# Mutating a minibinder against a predicted ester cyclase

The target was a predicted ester cyclase from Bacillales, possibly a single domain of it.

Target sequence: MTVLNEKQVYELWVKAWNEDVSVLDEITAFDCTLHRSGSDEEKGAEGLKKMIRDGCSYFDNVEMTIEVGLIVDSPYVSASWQFKGAYKGGIPDTKAEMGKEISFCGMDIFLVKDGKITDYWVSTDDMHFMKQLN

Starting binder: MASLRILIASLGEGRYRILLAYFVDGEIVEIEAYRADSEEELERILERAAAEFYRRYGDLPSELTIYVFSAPP

Here is the predicted structure of the unmutated complex.
Amino acid sequence: MTVLNEKQVYELWVKAWNEDVSVLDEITAFDCTLHRSGSDEEKGAEGLKKMIRDGCSYFDNVEMTIEVGLIVDSPYVSASWQFKGAYKGGIPDTKAEMGKEISFCGMDIFLVKDGKITDYWVSTDDMHFMKQLN
Amino acid sequence: MASLRILIASLGEGRYRILLAYFVDGEIVEIEAYRADSEEELERILERAAAEFYRRYGDLPSELTIYVFSAPP
Repeated sequence: MTVLNEKQVYELWVKAWNEDVSVLDEITAFDCTLHRSGSDEEKGAEGLKKMIRDGCSYFDNVEMTIEVGLIVDSPYVSASWQFKGAYKGGIPDTKAEMGKEISFCGMDIFLVKDGKITDYWVSTDDMHFMKQLN
Repeated sequence: MASLRILIASLGEGRYRILLAYFVDGEIVEIEAYRADSEEELERILERAAAEFYRRYGDLPSELTIYVFSAPP
């Protein structure tokens, strides 16, 4: 079995968003840390899966794409990404109609050791995101 | 020892995505991401990042790394 490099790990990460979140079981360290300010995070693949499931839960037809990348500076890999989807309601304090096409961007950094994600940092353009929902 | 890694993704037409990664003792402690719709706005973001780094850590970065990357046409 070949140990995945940072690029291959990121490509499977994109597949987790677009196709099958269970892919994360192959590329996530058991103690992987999801670094989000102000939140308690579950370690390992389950924390990352919850983030993806929660993010996708408000949208139909989710498509995550790489906008600019990949930027590999081993052991780190980064990209700027775009998320698209059709809003299906459920986000508090929003006025957008169900079915509205939403698109927003962000950037992330992965720390990859032995073909596994050990740490994940992400920042999302929340102002642009919320403007579209109001 | 605190350092800063800045990733600048040029999207063309004066549009940029910027990610700042703040390192302490070799580990990322925080990231911030911004959008710029002009080179002037990009410059302001970078100036604010330098000022904020100094405010937080009282010194210049022990290492400053800037990656500039362009999207394919």

All structures and binding outcomes here were computational estimates, and none was measured.

## Round 1: p.Ile31Val

Binder Ile31, in strand 3, lost a methyl group. Its original contacts were unknown because the starting design could not be placed reliably on the target. The variant ranked about level, so the start remained the parent. Val31 was modelled against target Trp121, to no evident advantage.

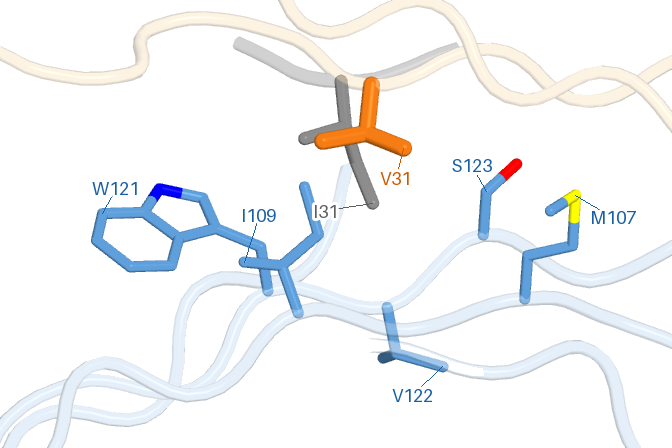
p.Ile31Val, with the old side chain gray, the new one orange, and target residues including Trp121, Val122 and Ser123 blue. Dashes in these pictures mark polar contacts in a single prediction; only those that persist from model to model count as bonds in the text.

## Round 2: p.Ala33Gly

Further along strand 3, binder Ala33, also without defined contacts, became glycine. Predicted binding was greatly improved, making this the parent. Gly33 just grazed target Ser123, suggesting that removing the methyl let the strand settle close to the target.

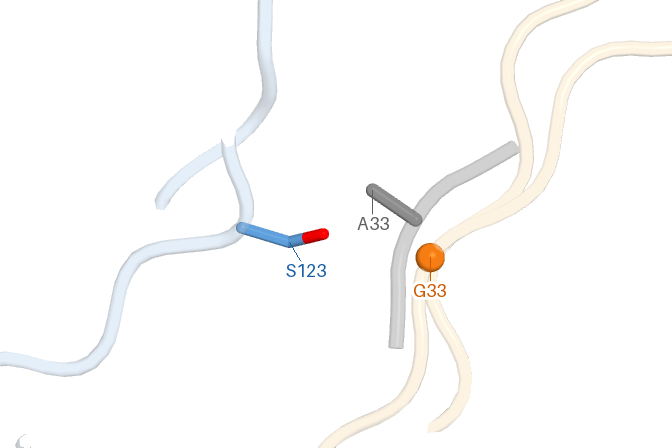
p.Ala33Gly beside target Ser123.

## Round 3: p.Ala9Leu, p.Leu11Ile and p.Ala71Tyr

In the parent, binder Ala9 (strand 1) rested on target Val68, binder Leu11 (a loop) on target Glu67, and binder Ala71 (strand 4) brushed Val68. The triple mutant scored below the parent.

Leu9 reached target Val68 and Met107, and Tyr71 met target Glu67 and Val68, but Ile11 had no lasting partner. Binder Leu7 traded target Ile109 for Met107, and binder Phe69 left target Gly69. The added bulk may have shifted the sheet, though no single mutation could be blamed.

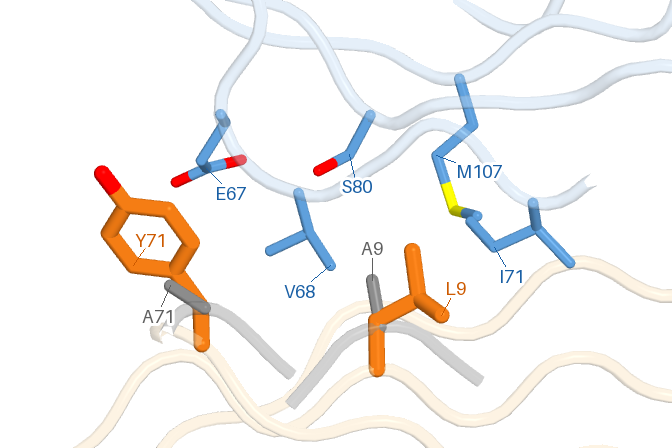
p.Ala9Leu and p.Ala71Tyr with target residues including Glu67, Val68 and Met107.

## Round 4: p.Gly33Arg

Binder Gly33, lightly touching target Ser123, received a long, charged side chain. The design ranked far lower and had no dependable bound position. With glycine ahead of both alanine and arginine, space here was probably very limited.

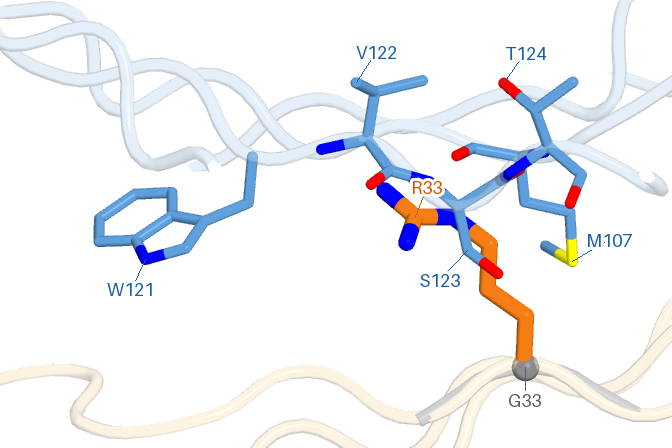
p.Gly33Arg near target Met107 and Trp121 through Thr124.

## Round 5: p.Asp59Lys

This mutation reversed the charge of binder Asp59, a loop residue with no persistent target contact. Predicted binding was essentially unchanged, and the parent stayed. Binder Leu7 picked up target Ser78, but Lys59 remained outside the interface, which likely explained the indifference.

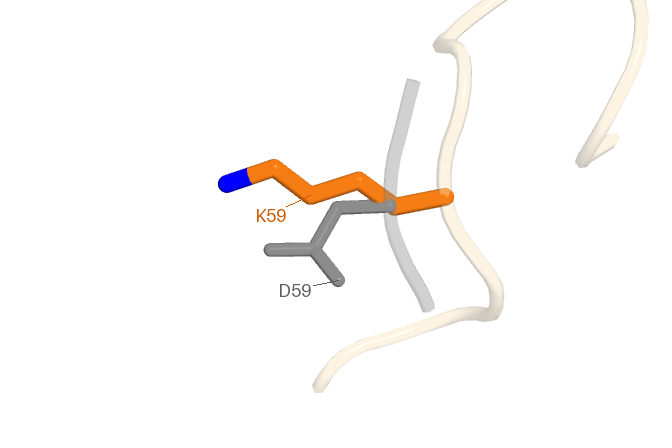
p.Asp59Lys, with no target residue near enough to draw.

## Round 6: p.Ser70Ala

Binder Ser70, which skimmed target Val68 from strand 4, lost its hydroxyl. The variant scored above the parent and replaced it. Ala70 still only skimmed Val68, while binder Phe69 gained target Leu70 and binder Leu7 lost target Ile109. A small adjustment of strand 4 may have helped, but the contacts gave no clear explanation.

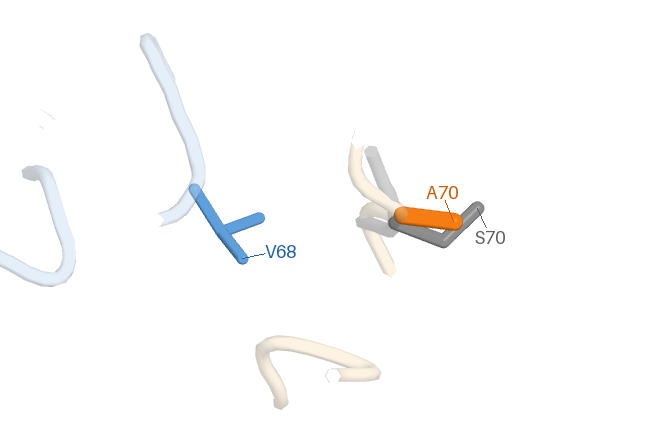
p.Ser70Ala beside target Val68.

## Round 7: p.Arg17Ile

Isoleucine replaced binder Arg17 in strand 2, which formed a salt bridge with target Glu67 and lay against target Cys105 and Met107. Predicted binding was sharply reduced, and no reliable complex emerged. Isoleucine probably lacked both the charge and the reach that this site called for.

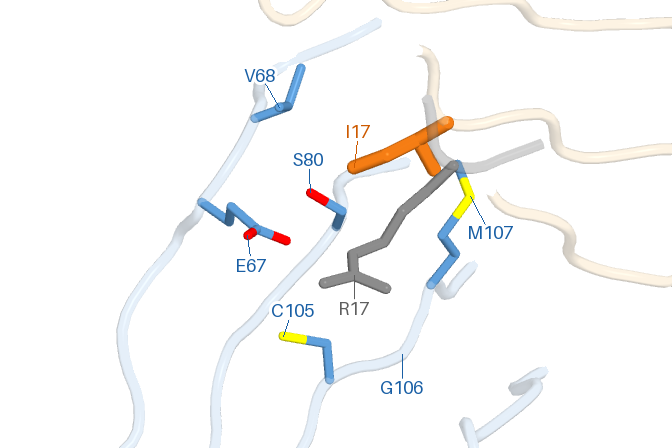
p.Arg17Ile with target residues including Glu67, Cys105 and Met107.

## Round 8: p.Leu7Ser, p.Leu19Phe and p.Phe23Leu

Three hydrophobic binder residues changed together. In strand 1, Leu7 had contacted target Ile71; in strand 2, Leu19 had covered target Met107, Asp108 and Ile109, and Phe23 had met target Tyr76. The combination ranked far lower, without a trustworthy placement. Any of the three could have disrupted packing.

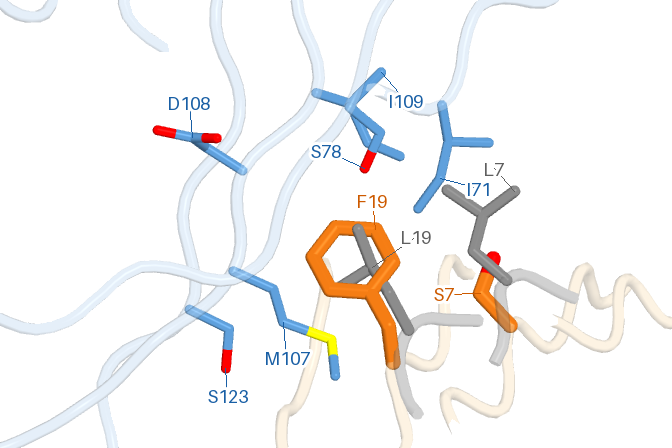
p.Leu19Phe and p.Leu7Ser with target residues including Ile71, Met107 and Ile109.

## Round 9: p.Leu19Phe

Here only binder Leu19, over target Met107, Asp108 and Ile109, became phenylalanine. It scored far below the parent, with no convincing binding mode. This mutation alone could therefore account for the previous result, although that did not clear the other two. The rigid ring was probably too large for the site.

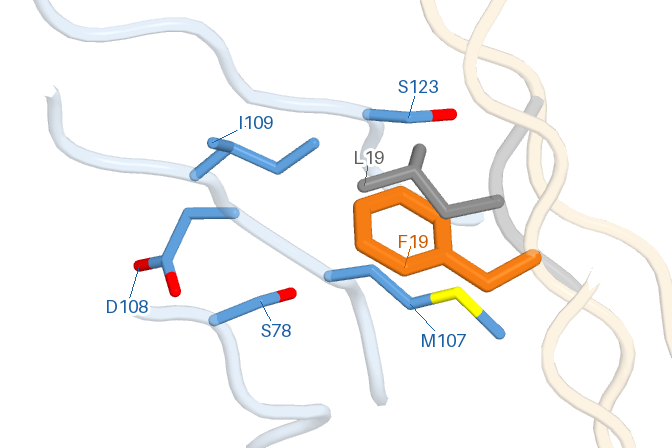
p.Leu19Phe with target residues including Met107, Asp108 and Ile109.

## Round 10: p.Leu19Gly

Glycine removed the side chain that binder Leu19 laid on those same target residues. Predicted binding was greatly reduced, and the bound orientation became uncertain. Glycine presumably left a gap, so both substitutions pointed to a leucine-sized space.

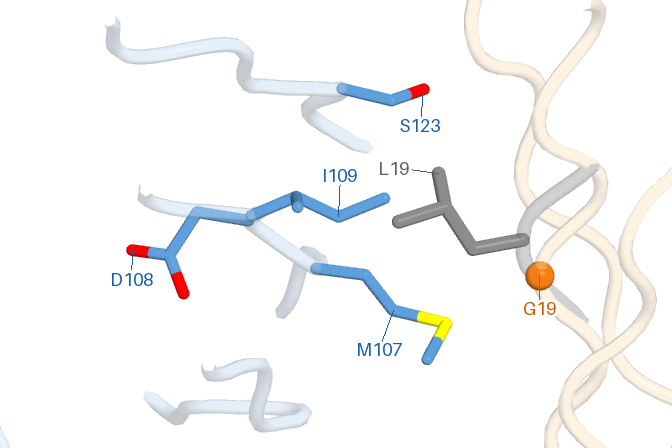
p.Leu19Gly with target Met107, Asp108, Ile109 and Ser123.

## Round 11: p.Phe23Lys, p.Glu27Arg and p.Ala71Phe

Before these mutations, binder Phe23 leaned on target Tyr76, binder Glu27 (strand 3) had no regular partner, and binder Ala71 grazed target Glu67 and Val68. The variant ranked much lower and could not be positioned with confidence. Losing the aromatic pairing with Tyr76 was a plausible cause, but was not tested alone.

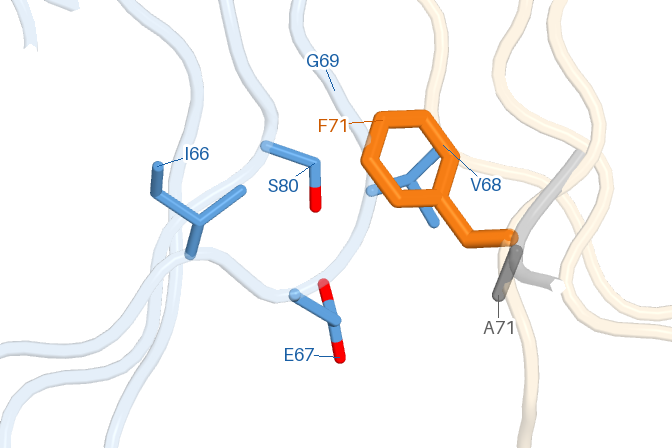
p.Ala71Phe with target residues including Glu67, Val68 and Gly69.

## Round 12: p.Ser10Trp

Binder Ser10, in strand 1 and marginally in contact with target Val68, became tryptophan. Predicted binding was reduced. Despite its size, Trp10 made only the same marginal contact, which left the drop unexplained.

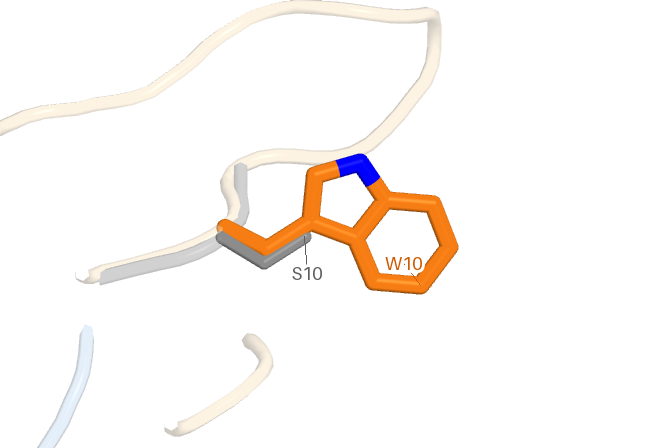
p.Ser10Trp, with no target residue close enough to show.

## Round 13: p.Leu11Glu, p.Ile28Leu and p.Ile31Val

Binder Leu11 had rested on target Glu67. In binder strand 3, Ile28 had contacted target Tyr76, Ile109 and Trp121, and Ile31 had spanned target Trp121, Val122 and Ser123. Mutating all three left the design scoring far below the parent, with no reliable placement.

Glu11 may have repelled Glu67, or the reshaped side chains may have fitted poorly around Trp121. Although p.Ile31Val had been neutral earlier, that was in a different background.

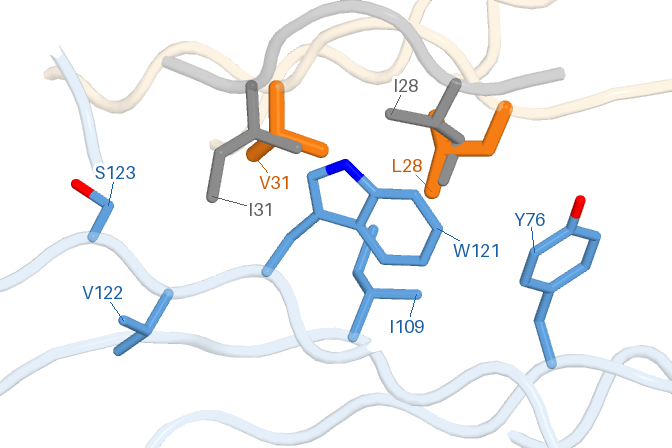
p.Ile28Leu and p.Ile31Val with target residues including Tyr76, Ile109 and Trp121.

## Round 14: p.Ile8Lys, p.Glu47Arg and p.Ala71Phe

Binder Ile8 (strand 1) and Glu47 (helix 1), neither in steady contact with the target, became basic residues. Binder Ala71, just reaching target Glu67 and Val68, became phenylalanine. This design ranked far higher and became the parent.

Phe71 packed against Glu67 and Val68, Lys8 brushed target Ile71, and Arg47 stayed off the interface. Binder Leu7 gained target Asp73, binder Ala9 moved from target Val68 to Ile71, binder Leu11 moved from target Glu67 to Val68, and binder Ile31 lost target Ser123.

The ring may have covered surface that alanine left open, and extra positive charge may have suited this acidic target. Neither effect was isolated, and aromatics at binder position 71 had also appeared in two lower-ranking combinations.

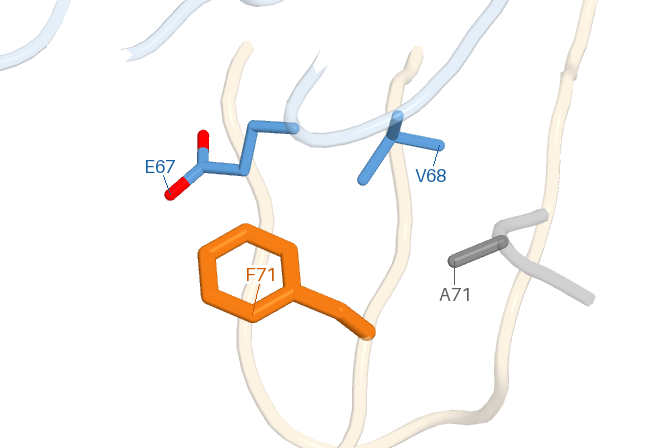
p.Ala71Phe with target Glu67 and Val68.

## Round 15: p.Tyr67His

Histidine replaced binder Tyr67, which lay across target Ile71, Ser78 and Ile109 from strand 4. Predicted binding was heavily reduced.

His67 held no steady contact. Binder Phe71 gained target Ile71, but binder Leu7, Ala9 and Leu11 lost the contacts they had just acquired. The smaller, more polar ring probably failed to anchor the sheet on this largely hydrophobic patch.

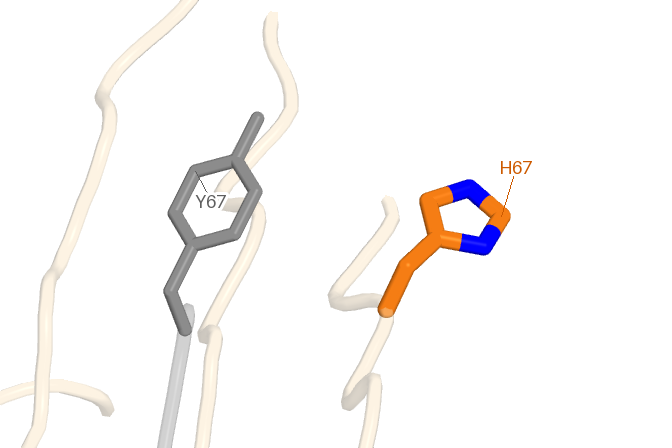
p.Tyr67His, with no target residue within drawing range.

## Round 16: p.Arg17Trp

Binder Arg17, still paired with target Glu67 and lying on target Cys105 and Met107, became tryptophan. The variant scored far below the parent and lacked a credible bound structure. With isoleucine and tryptophan both faring badly, hydrophobic bulk seemed a poor substitute for the salt bridge.

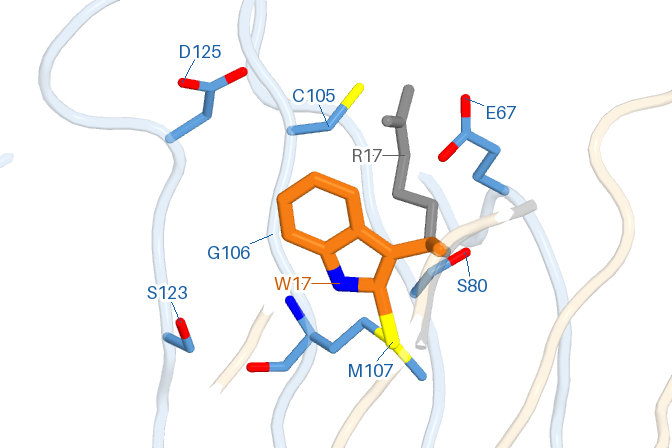
p.Arg17Trp with target residues including Glu67, Cys105 and Met107.

## Round 17: p.Ile18Leu

Binder Ile18, in strand 2 with only a glancing contact to target Met107, was swapped for its isomer. The ranking hardly moved, and the parent was kept. Leu18 touched Met107 just as lightly, while binder Tyr67 gained target Asp73 and binder Ile28 lost target Ile109. The position was probably too peripheral for this conservative swap to matter.

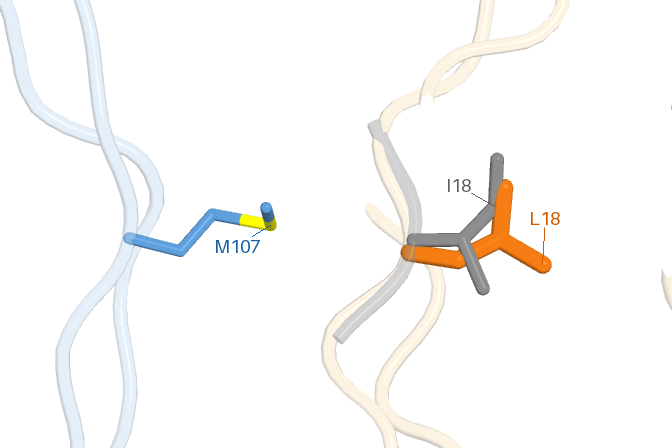
p.Ile18Leu beside target Met107.

## The final design and what the predictions favored

The best design came from round 14 and ranked far higher than the start, with a confidently predicted interface. It carried p.Ile8Lys, p.Ala33Gly, p.Glu47Arg, p.Ser70Ala and p.Ala71Phe.

Final binder: MASLRILKASLGEGRYRILLAYFVDGEIVEIEGYRADSEEELERILRRAAAEFYRRYGDLPSELTIYVFAFPP

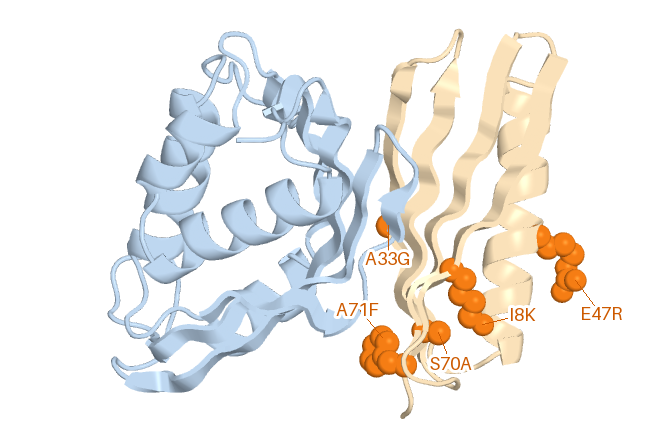
The whole final complex, with the target pale blue, the binder pale orange, and side chains differing from the start as orange spheres.

The predictions favored a hydrophobic binder sheet laid over the target's strands. At its center were binder Leu19 on target Met107 through Ile109, binder Tyr67 on target Ile71, Ser78 and Ile109, and the never-mutated binder Phe69 on a broad patch including target Val68, Ile71 and Met107. Binder Phe23, Ile28 and Ile31 covered the area around target Tyr76 and Trp121, while binder Leu7, Ala9, Leu11 and Phe71 lined the stretch from target Glu67 to Asp73.

Binder arginines met the target's acidic residues: Arg17 paired with Glu67, Arg5 with Asp73, and Arg35 with Asp125, though only Arg17 was varied.

On the binder, the predictions favored arginine at 17, leucine at 19, glycine at 33, tyrosine at 67 and alanine at 70, plus Phe71 together with Lys8 and Arg47. They argued against hydrophobic replacements at 17, a much larger or smaller residue at 19, a side chain at 33, histidine at 67 and tryptophan at 10.